# Designing a minibinder against snaclec GPIB-binding protein subunit beta

Our target is snaclec GPIB-binding protein subunit beta, from *Bothrops jararaca*.

Target sequence: DCPSDWSPYGGHCYKLFKQRMNWADAENLCAQQRKESHLVSFHSSEEVDFLVLLTFPILGPDLYWTGLSNIWNGCSFEWSDGTKVNYNAWASESECVASKTTDNQWWSFPCTRLQYFVCEFQA

Starting binder: SEKFKELAKVLKKKGEETLEAIKEFFEKNSKNFTPEFKNAFEELKELFEKVVADEATEEDIKQLIKLLKKILSIIAKEEKEQ

Structure prediction before any mutation:
Amino acid sequence: DCPSDWSPYGGHCYKLFKQRMNWADAENLCAQQRKESHLVSFHSSEEVDFLVLLTFPILGPDLYWTGLSNIWNGCSFEWSDGTKVNYNAWASESECVASKTTDNQWWSFPCTRLQYFVCEFQA
Amino acid sequence: SEKFKELAKVLKKKGEETLEAIKEFFEKNSKNFTPEFKNAFEELKELFEKVVADEATEEDIKQLIKLLKKILSIIAKEEKEQ
Repeated sequence: DCPSDWSPYGGHCYKLFKQRMNWADAENLCAQQRKESHLVSFHSSEEVDFLVLLTFPILGPDLYWTGLSNIWNGCSFEWSDGTKVNYNAWASESECVASKTTDNQWWSFPCTRLQYFVCEFQA
Repeated sequence: SEKFKELAKVLKKKGEETLEAIKEFFEKNSKNFTPEFKNAFEELKELFEKVVADEATEEDIKQLIKLLKKILSIIAKEEKEQ
């Protein structure tokens, strides 16, 4: 069973949040709702069809964060002389993936961008 | 199938909101509806009515999803051109 303000589908519970947040804050807010809640992940076309029905009526044509990102853990670089890397000038930022409410195409954006989002947990 | 039964329940709950959102988009962003959009929208309404009445077949649900995707794809293209 899903909480009254969450929508059930495929053995999971989903909720669209009508607040725009960066990716990390959105993921944290999902976890605050329920321990096992995360930003939505997609594994079938039927789940994607459901998410259109969940999101488009409320947001119209817009975007929402998904759980897909290229944020890295534990990766480190070293200078060949053994000194610490304590300065960086990376040309690119981590990217996070949002889905369109209409056609479910995925768009990548800097993870600092503010977007609506959908949380999911297994019922 | 079980997937279509569950989706039919969602369609029944979300039908009115979905149709209204489509209507509002076209009223707000396009002053001239093409006959093609109007015909597709009317067919979509009829299919949602079948779903609400528990009269939709699996084929009706497949057609509903197909039409919805078609309409929403057009909406997505129009937004992109803005």

Every structure and binding effect we discuss is a computational prediction, with no experimental measurement behind it.

## 1. Position 18

We begin with isoleucine in place of the binder's Thr18, which grazes the target's Leu53, Phe56 and Pro57. The substitution is predicted to be harmful, so the starting design remains our template, the best design so far. Isoleucine packs against Leu53 and Pro57, but the binder's Glu17 loses Pro57. These contacts don't clearly explain the result.

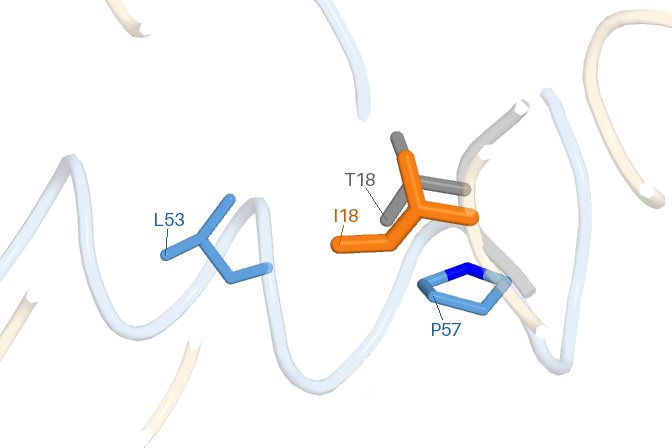
Isoleucine (orange) in place of Thr18 (gray), beside the target's Leu53 and Pro57 (blue). In every panel, a dashed line is a polar contact in that particular model; some don't hold up in repeat predictions, and the text doesn't count them.

## 2. Positions 6, 17, 21 and 22

Now take lysine in place of Glu6, tyrosines in place of Glu17 and Ala21, and valine in place of Ile22. Glu6 touches the target's Tyr9 and hydrogen-bonds to its Gly10 backbone; the others cover its Phe56 and Pro57. Predicted binding is greatly reduced. No reliable pose emerges, so we cannot assign blame.

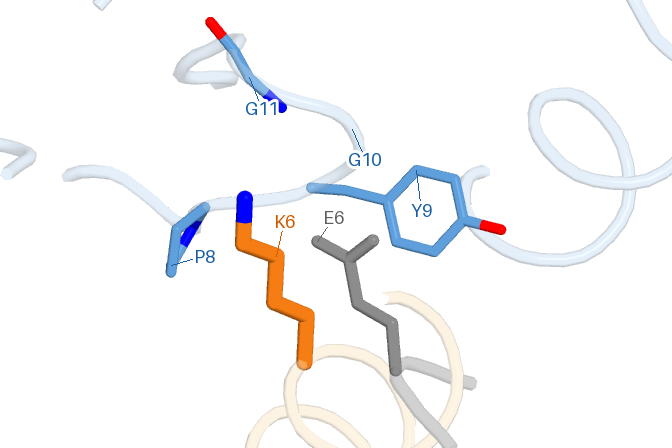
Lysine in place of Glu6, near the target's Tyr9 and Gly10.

## 3. Positions 10, 16, 17 and 18

This variant has leucine in place of Val10, lysine in place of Glu16, aspartate in place of Glu17 and isoleucine in place of Thr18. Val10 meets the target's Phe50 and Leu53, Glu17 and Thr18 lie by its Pro57, and Glu16 has no steady partner. Predicted binding is essentially unchanged, and we keep the template. Leu10 reaches the target's Leu54, perhaps offsetting the cost of Ile18.

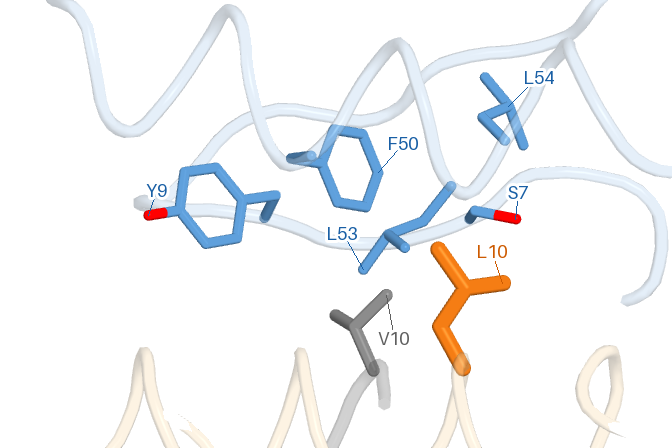
Leucine in place of Val10, beside the target's Phe50, Leu53 and Leu54.

## 4. Positions 6, 7, 21 and 79

Consider aspartate in place of Glu6, threonine in place of Leu7, methionine in place of Ala21 and lysine in place of Glu79. On the target, Glu6 and Leu7 touch Tyr9, Ala21 touches Phe56 and Pro57, and Glu79 touches Pro61. We get a predicted gain and a new template.

Asp6 keeps the Gly10 hydrogen bond and adds the target's Pro8, while Thr7 makes only glancing contact. Met21 lies across the target's Phe56 and Gly60, and Lys79 retains Pro61. Better packing may contribute, but no substitution is isolated.

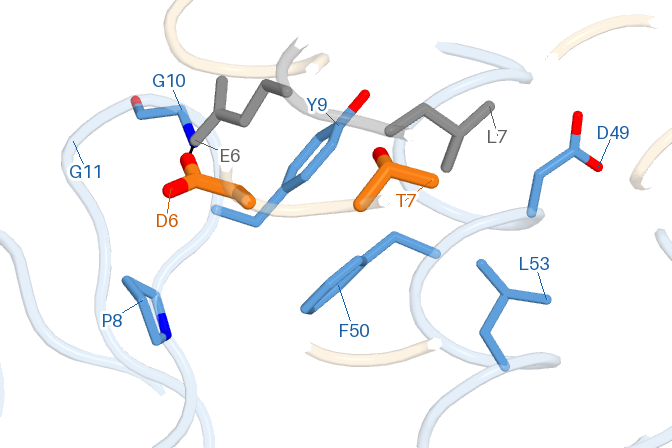
Aspartate and threonine in place of Glu6 and Leu7, near the target's Pro8, Tyr9 and Gly10.

## 5. Positions 6, 14, 68 and 76

Next come methionine in place of Asp6, tyrosine in place of Lys14, alanine in place of Leu68 and aspartate in place of Ala76. Asp6 holds the target's Gly10 backbone, Lys14 rests on its Leu54 and Pro57, and Leu68 and Ala76 skim its surface. The variant is expected to be a far weaker binder. Its placement is uncertain, though losing Asp6's hydrogen bond could contribute.

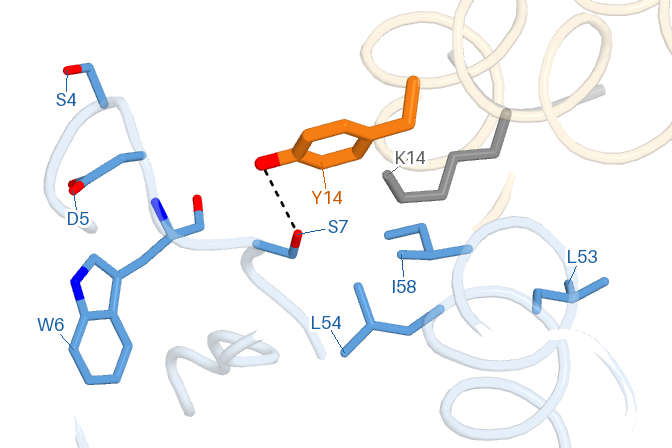
Tyrosine in place of Lys14, near the target's Leu53, Leu54 and Ile58.

## 6. Positions 2, 14, 22 and 76

Here we have arginine in place of Glu2, leucines in place of Lys14 and Ile22, and glutamate in place of Ala76. Glu2 lacks a steady partner. On the target, Lys14 touches Leu54 and Pro57, Ile22 touches Phe56, and Ala76 grazes Lys100, Thr102 and Asp103. The result is a predicted loss.

Both leucines preserve the old contacts. Glu76 forms a salt bridge with the target's Lys100 and a hydrogen bond to its Thr102, but repulsion from its Asp103 may outweigh them.

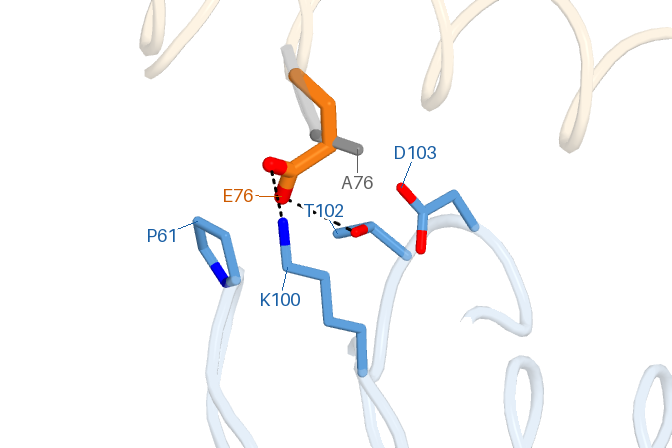
Glutamate in place of Ala76, beside the target's Lys100, Thr102 and Asp103.

## 7. Position 14

What about leucine in place of Lys14 alone, against the target's Leu54 and Pro57? This is predicted to stabilize the complex, and we carry it forward. The partners stay the same, so leucine probably suits this nonpolar patch better than a charged side chain. Farther away, the binder's Glu81 gains contact with the target's Leu63 and Arg113. The previous variant's loss evidently comes from among its other substitutions.

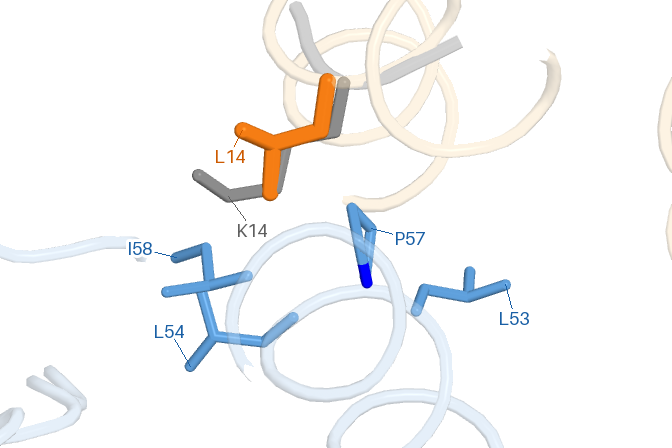
Leucine in place of Lys14, beside the target's Leu54 and Pro57.

## 8. Position 21

Now we put histidine in place of Met21, which lies on the target's Phe56 and Gly60. Predicted binding is reduced. Histidine keeps both contacts and hydrogen-bonds to the target's Pro57 backbone, while the binder's Glu81 loses its partners. A rigid ring may fit here less well than flexible methionine.

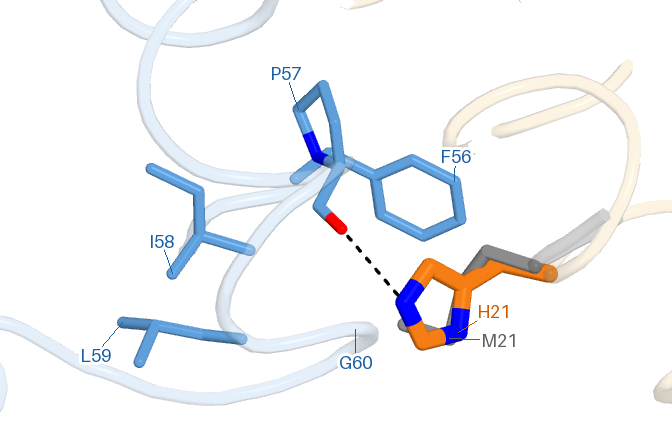
Histidine in place of Met21, near the target's Phe56, Pro57 and Gly60.

## 9. Position 11

Take glutamine in place of Leu11, which packs against the target's Leu53. This is predicted to be very harmful, and no dependable pose is found. A polar amide is probably a poor replacement in a leucine-to-leucine contact, though the binder's own fold could also suffer.

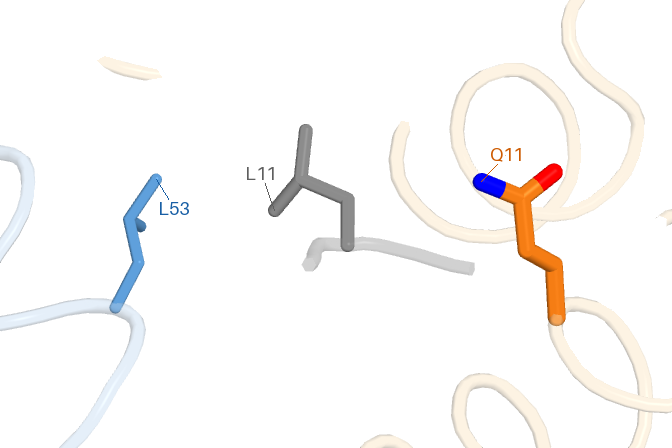
Glutamine in place of Leu11, overlaid on the template's pose beside the target's Leu53.

## 10. Positions 11, 13, 21 and 81

This variant has phenylalanine in place of Leu11, methionine in place of Lys13, leucine in place of Met21 and tryptophan in place of Glu81. On the target, Leu11 touches Leu53, Lys13 grazes Ser7, Met21 covers Phe56 and Gly60, and Glu81 pairs with Arg113. We see a large predicted loss.

Phe11 keeps the target's Leu53, Leu21 trades its Gly60 for Pro57, and Trp81 moves to its Pro61, giving up the salt bridge. Altered side-chain shapes may spoil the fit.

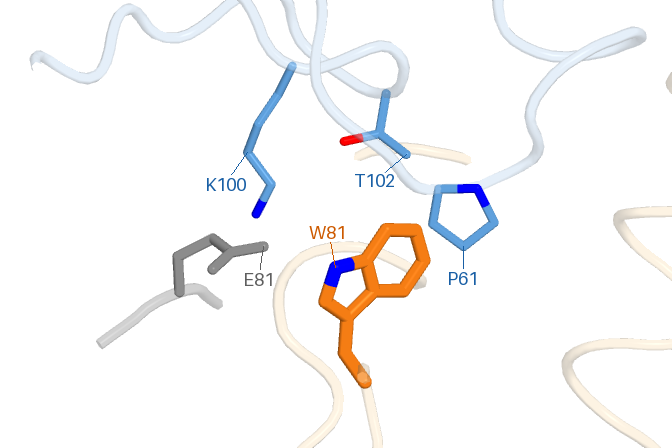
Tryptophan in place of Glu81, near the target's Pro61, with the template overlaid on the new pose.

## 11. Positions 3, 18, 72 and 81

Consider arginine in place of Lys3, isoleucine in place of Thr18, histidine in place of Leu72 and alanine in place of Glu81. On the target, Lys3 touches Tyr9 and Gly10, Thr18 touches Pro57, Leu72 spans Phe56 and Thr102, and Glu81 meets Leu63 and Arg113. Together they are predicted to destabilize the complex severely. Without a trustworthy pose, we can only suspect polar His72 and the previously unfavorable Ile18.

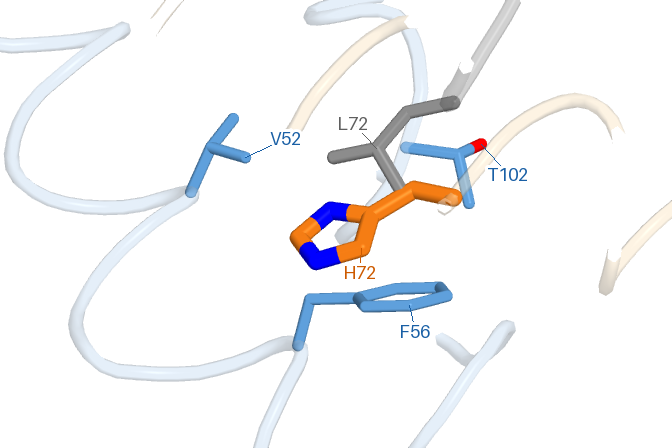
Histidine in place of Leu72, near the target's Val52, Phe56 and Thr102.

## 12. Positions 11, 68, 72 and 81

Here are alanines in place of Leu11 and Leu72, lysine in place of Leu68 and leucine in place of Glu81. The original leucines lie by the target's Leu53 or Phe56, and Glu81 pairs with its Arg113. Predicted binding is sharply reduced, with no settled pose. Removing so much hydrophobic bulk plausibly weakens both interface and fold.

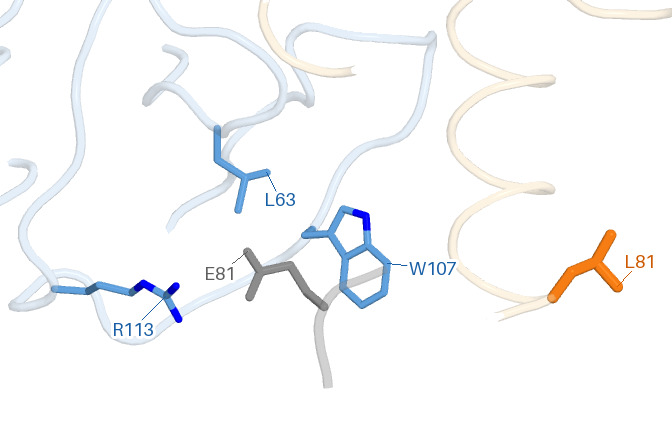
Leucine in place of Glu81, overlaid on the template's pose near the target's Leu63 and Arg113.

## 13. Positions 10, 17, 25 and 65

Next we have leucines in place of Val10 and Glu17, glutamate in place of Phe25 and valine in place of Ile65. Val10 touches the target's Phe50, Leu53 and Leu54, Glu17 touches its Pro57, and the others lack steady partners. This variant is expected to be a stronger binder and becomes the template.

On the target, Leu10 keeps valine's partners, Leu17 brushes Pro57 and Ile58, Glu25 reaches Pro61, and Val65 grazes Leu53. Leucine may fill the hydrophobic patch better, but we cannot apportion credit. The binder's Glu81 loses its salt bridge, which therefore seems dispensable.

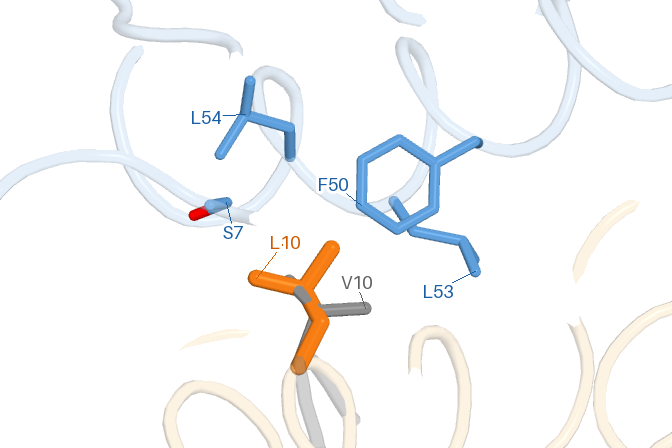
Leucine in place of Val10, beside the target's Phe50, Leu53 and Leu54.

## 14. Positions 6, 21, 76 and 80

Now take phenylalanine in place of Asp6, tryptophan in place of Met21, and asparagines in place of Ala76 and Lys80. Asp6 and Lys80 hydrogen-bond to the target's Gly10 and Gln105, respectively; Met21 covers its Phe56, and Ala76 skims its Thr102. The combination is predicted to be very harmful. The pose is unresolved, but bulky rings and lost hydrogen bonds are plausible causes.

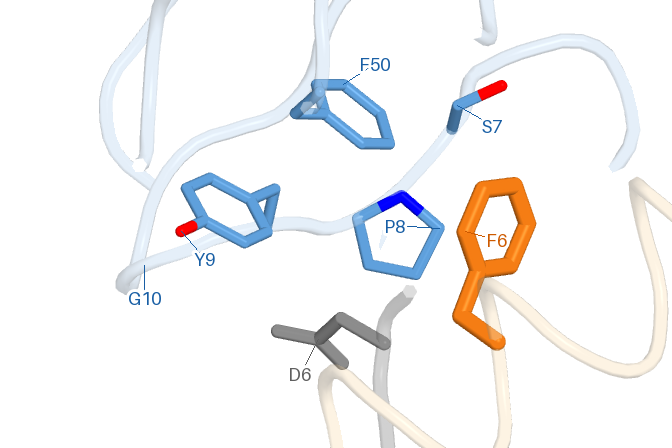
Phenylalanine in place of Asp6, near the target's Pro8, Tyr9 and Gly10.

## 15. Positions 10, 14, 72 and 79

This variant has arginines in place of Leu10 and Lys79, asparagine in place of Leu14 and valine in place of Leu72. On the target, Leu10 and Leu14 share Leu54, Leu72 spans Phe56 and Thr102, and Lys79 touches Pro61. The predicted loss is large.

Val72 and Arg79 keep those contacts. Arg10 hydrogen-bonds to the target's Ser7, and Asn14 to its Leu53 backbone. Those bonds probably cannot repay the cost of putting polar groups on a hydrophobic surface.

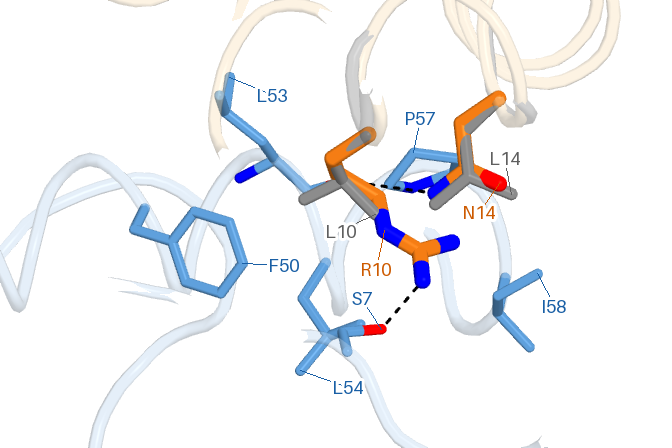
Arginine and asparagine in place of Leu10 and Leu14, near the target's Ser7, Leu53 and Leu54.

## 16. Positions 2, 21, 75 and 79

Consider histidine in place of Met21, with leucines in place of Glu2, Ile75 and Lys79. Glu2 has no steady partner, Met21 and Ile75 touch the target's Phe56, and Ile75 and Lys79 touch its Pro61. We expect a weaker binder. His21 again hydrogen-bonds to the target's Pro57 backbone, Leu75 loses Pro61, and the binder's Lys3 loses its salt bridge to the target's Glu46. Histidine, unfavorable alone, likely contributes.

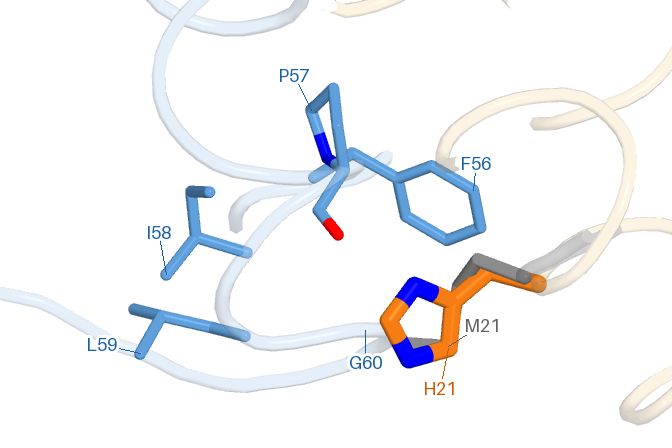
Histidine in place of Met21, near the target's Phe56, Pro57 and Gly60.

## 17. Position 21

What about phenylalanine in place of Met21, over the target's Phe56 and Gly60? It is predicted to destabilize the complex greatly. The ring adds the target's Leu59, but the binder's Thr18 loses its Pro57 contact and Lys3 its salt bridge. Since even a nonpolar ring fares badly, shape probably matters here.

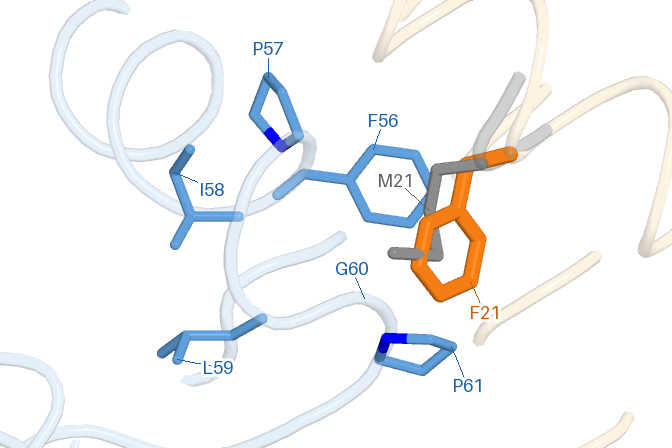
Phenylalanine in place of Met21, near the target's Phe56, Leu59 and Gly60.

## 18. Position 76

We put isoleucine in place of Ala76, which grazes the target's Lys100, Thr102 and Asp103. This is predicted to be harmless but no improvement, so the template stands. Isoleucine packs against Thr102 and Asp103, while the binder's Ile75 and Lys79 lose the target's Pro61. The changes may simply cancel.

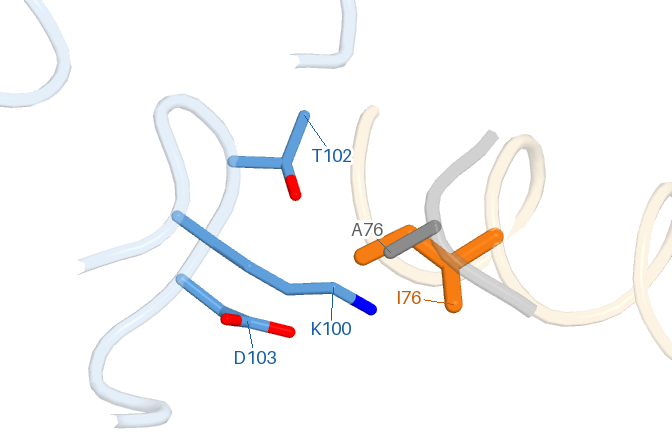
Isoleucine in place of Ala76, beside the target's Lys100, Thr102 and Asp103.

## What this target wants

The best design is variant 13, which inherits the substitutions of variants 4 and 7. Its predicted binding is greatly improved over the start, and its interface is modelled with confidence.

Final binder: SEKFKDTAKLLKKLGELTLEMIKEEFEKNSKNFTPEFKNAFEELKELFEKVVADEATEEDIKQLVKLLKKILSIIAKEKKEQ

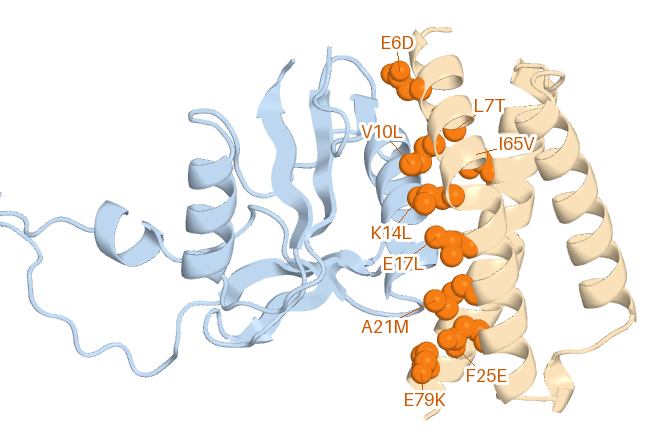
The final complex, with the target pale blue, the binder pale orange and side chains that differ from the start as orange spheres.

The predictions favor leucines at binder positions 10, 11 and 14, covering the target's Phe50, Leu53, Leu54 and Pro57. Around the target's Phe56, they favor flexible Met21, supported by Ile22, Leu72 and Ile75. The evidence is clearest for positions 11, 14 and 21, each tested alone.

At the edges, the favored design keeps polar partners: Lys3 and Lys69 for the target's Glu46 and Asp49, Asp6 for its Gly10 backbone, and Lys80 for its Gln105. The binder's Glu25 and Lys79 rest against the target's Pro61.

The predictions discourage rings at position 21, isoleucine at 18 and polar replacements for the central leucines. Position 76 tolerates alanine or isoleucine, whereas polar residues there appear only in variants with predicted losses. Above all, the predictions favor well-fitted hydrophobic side chains over extra hydrogen bonds.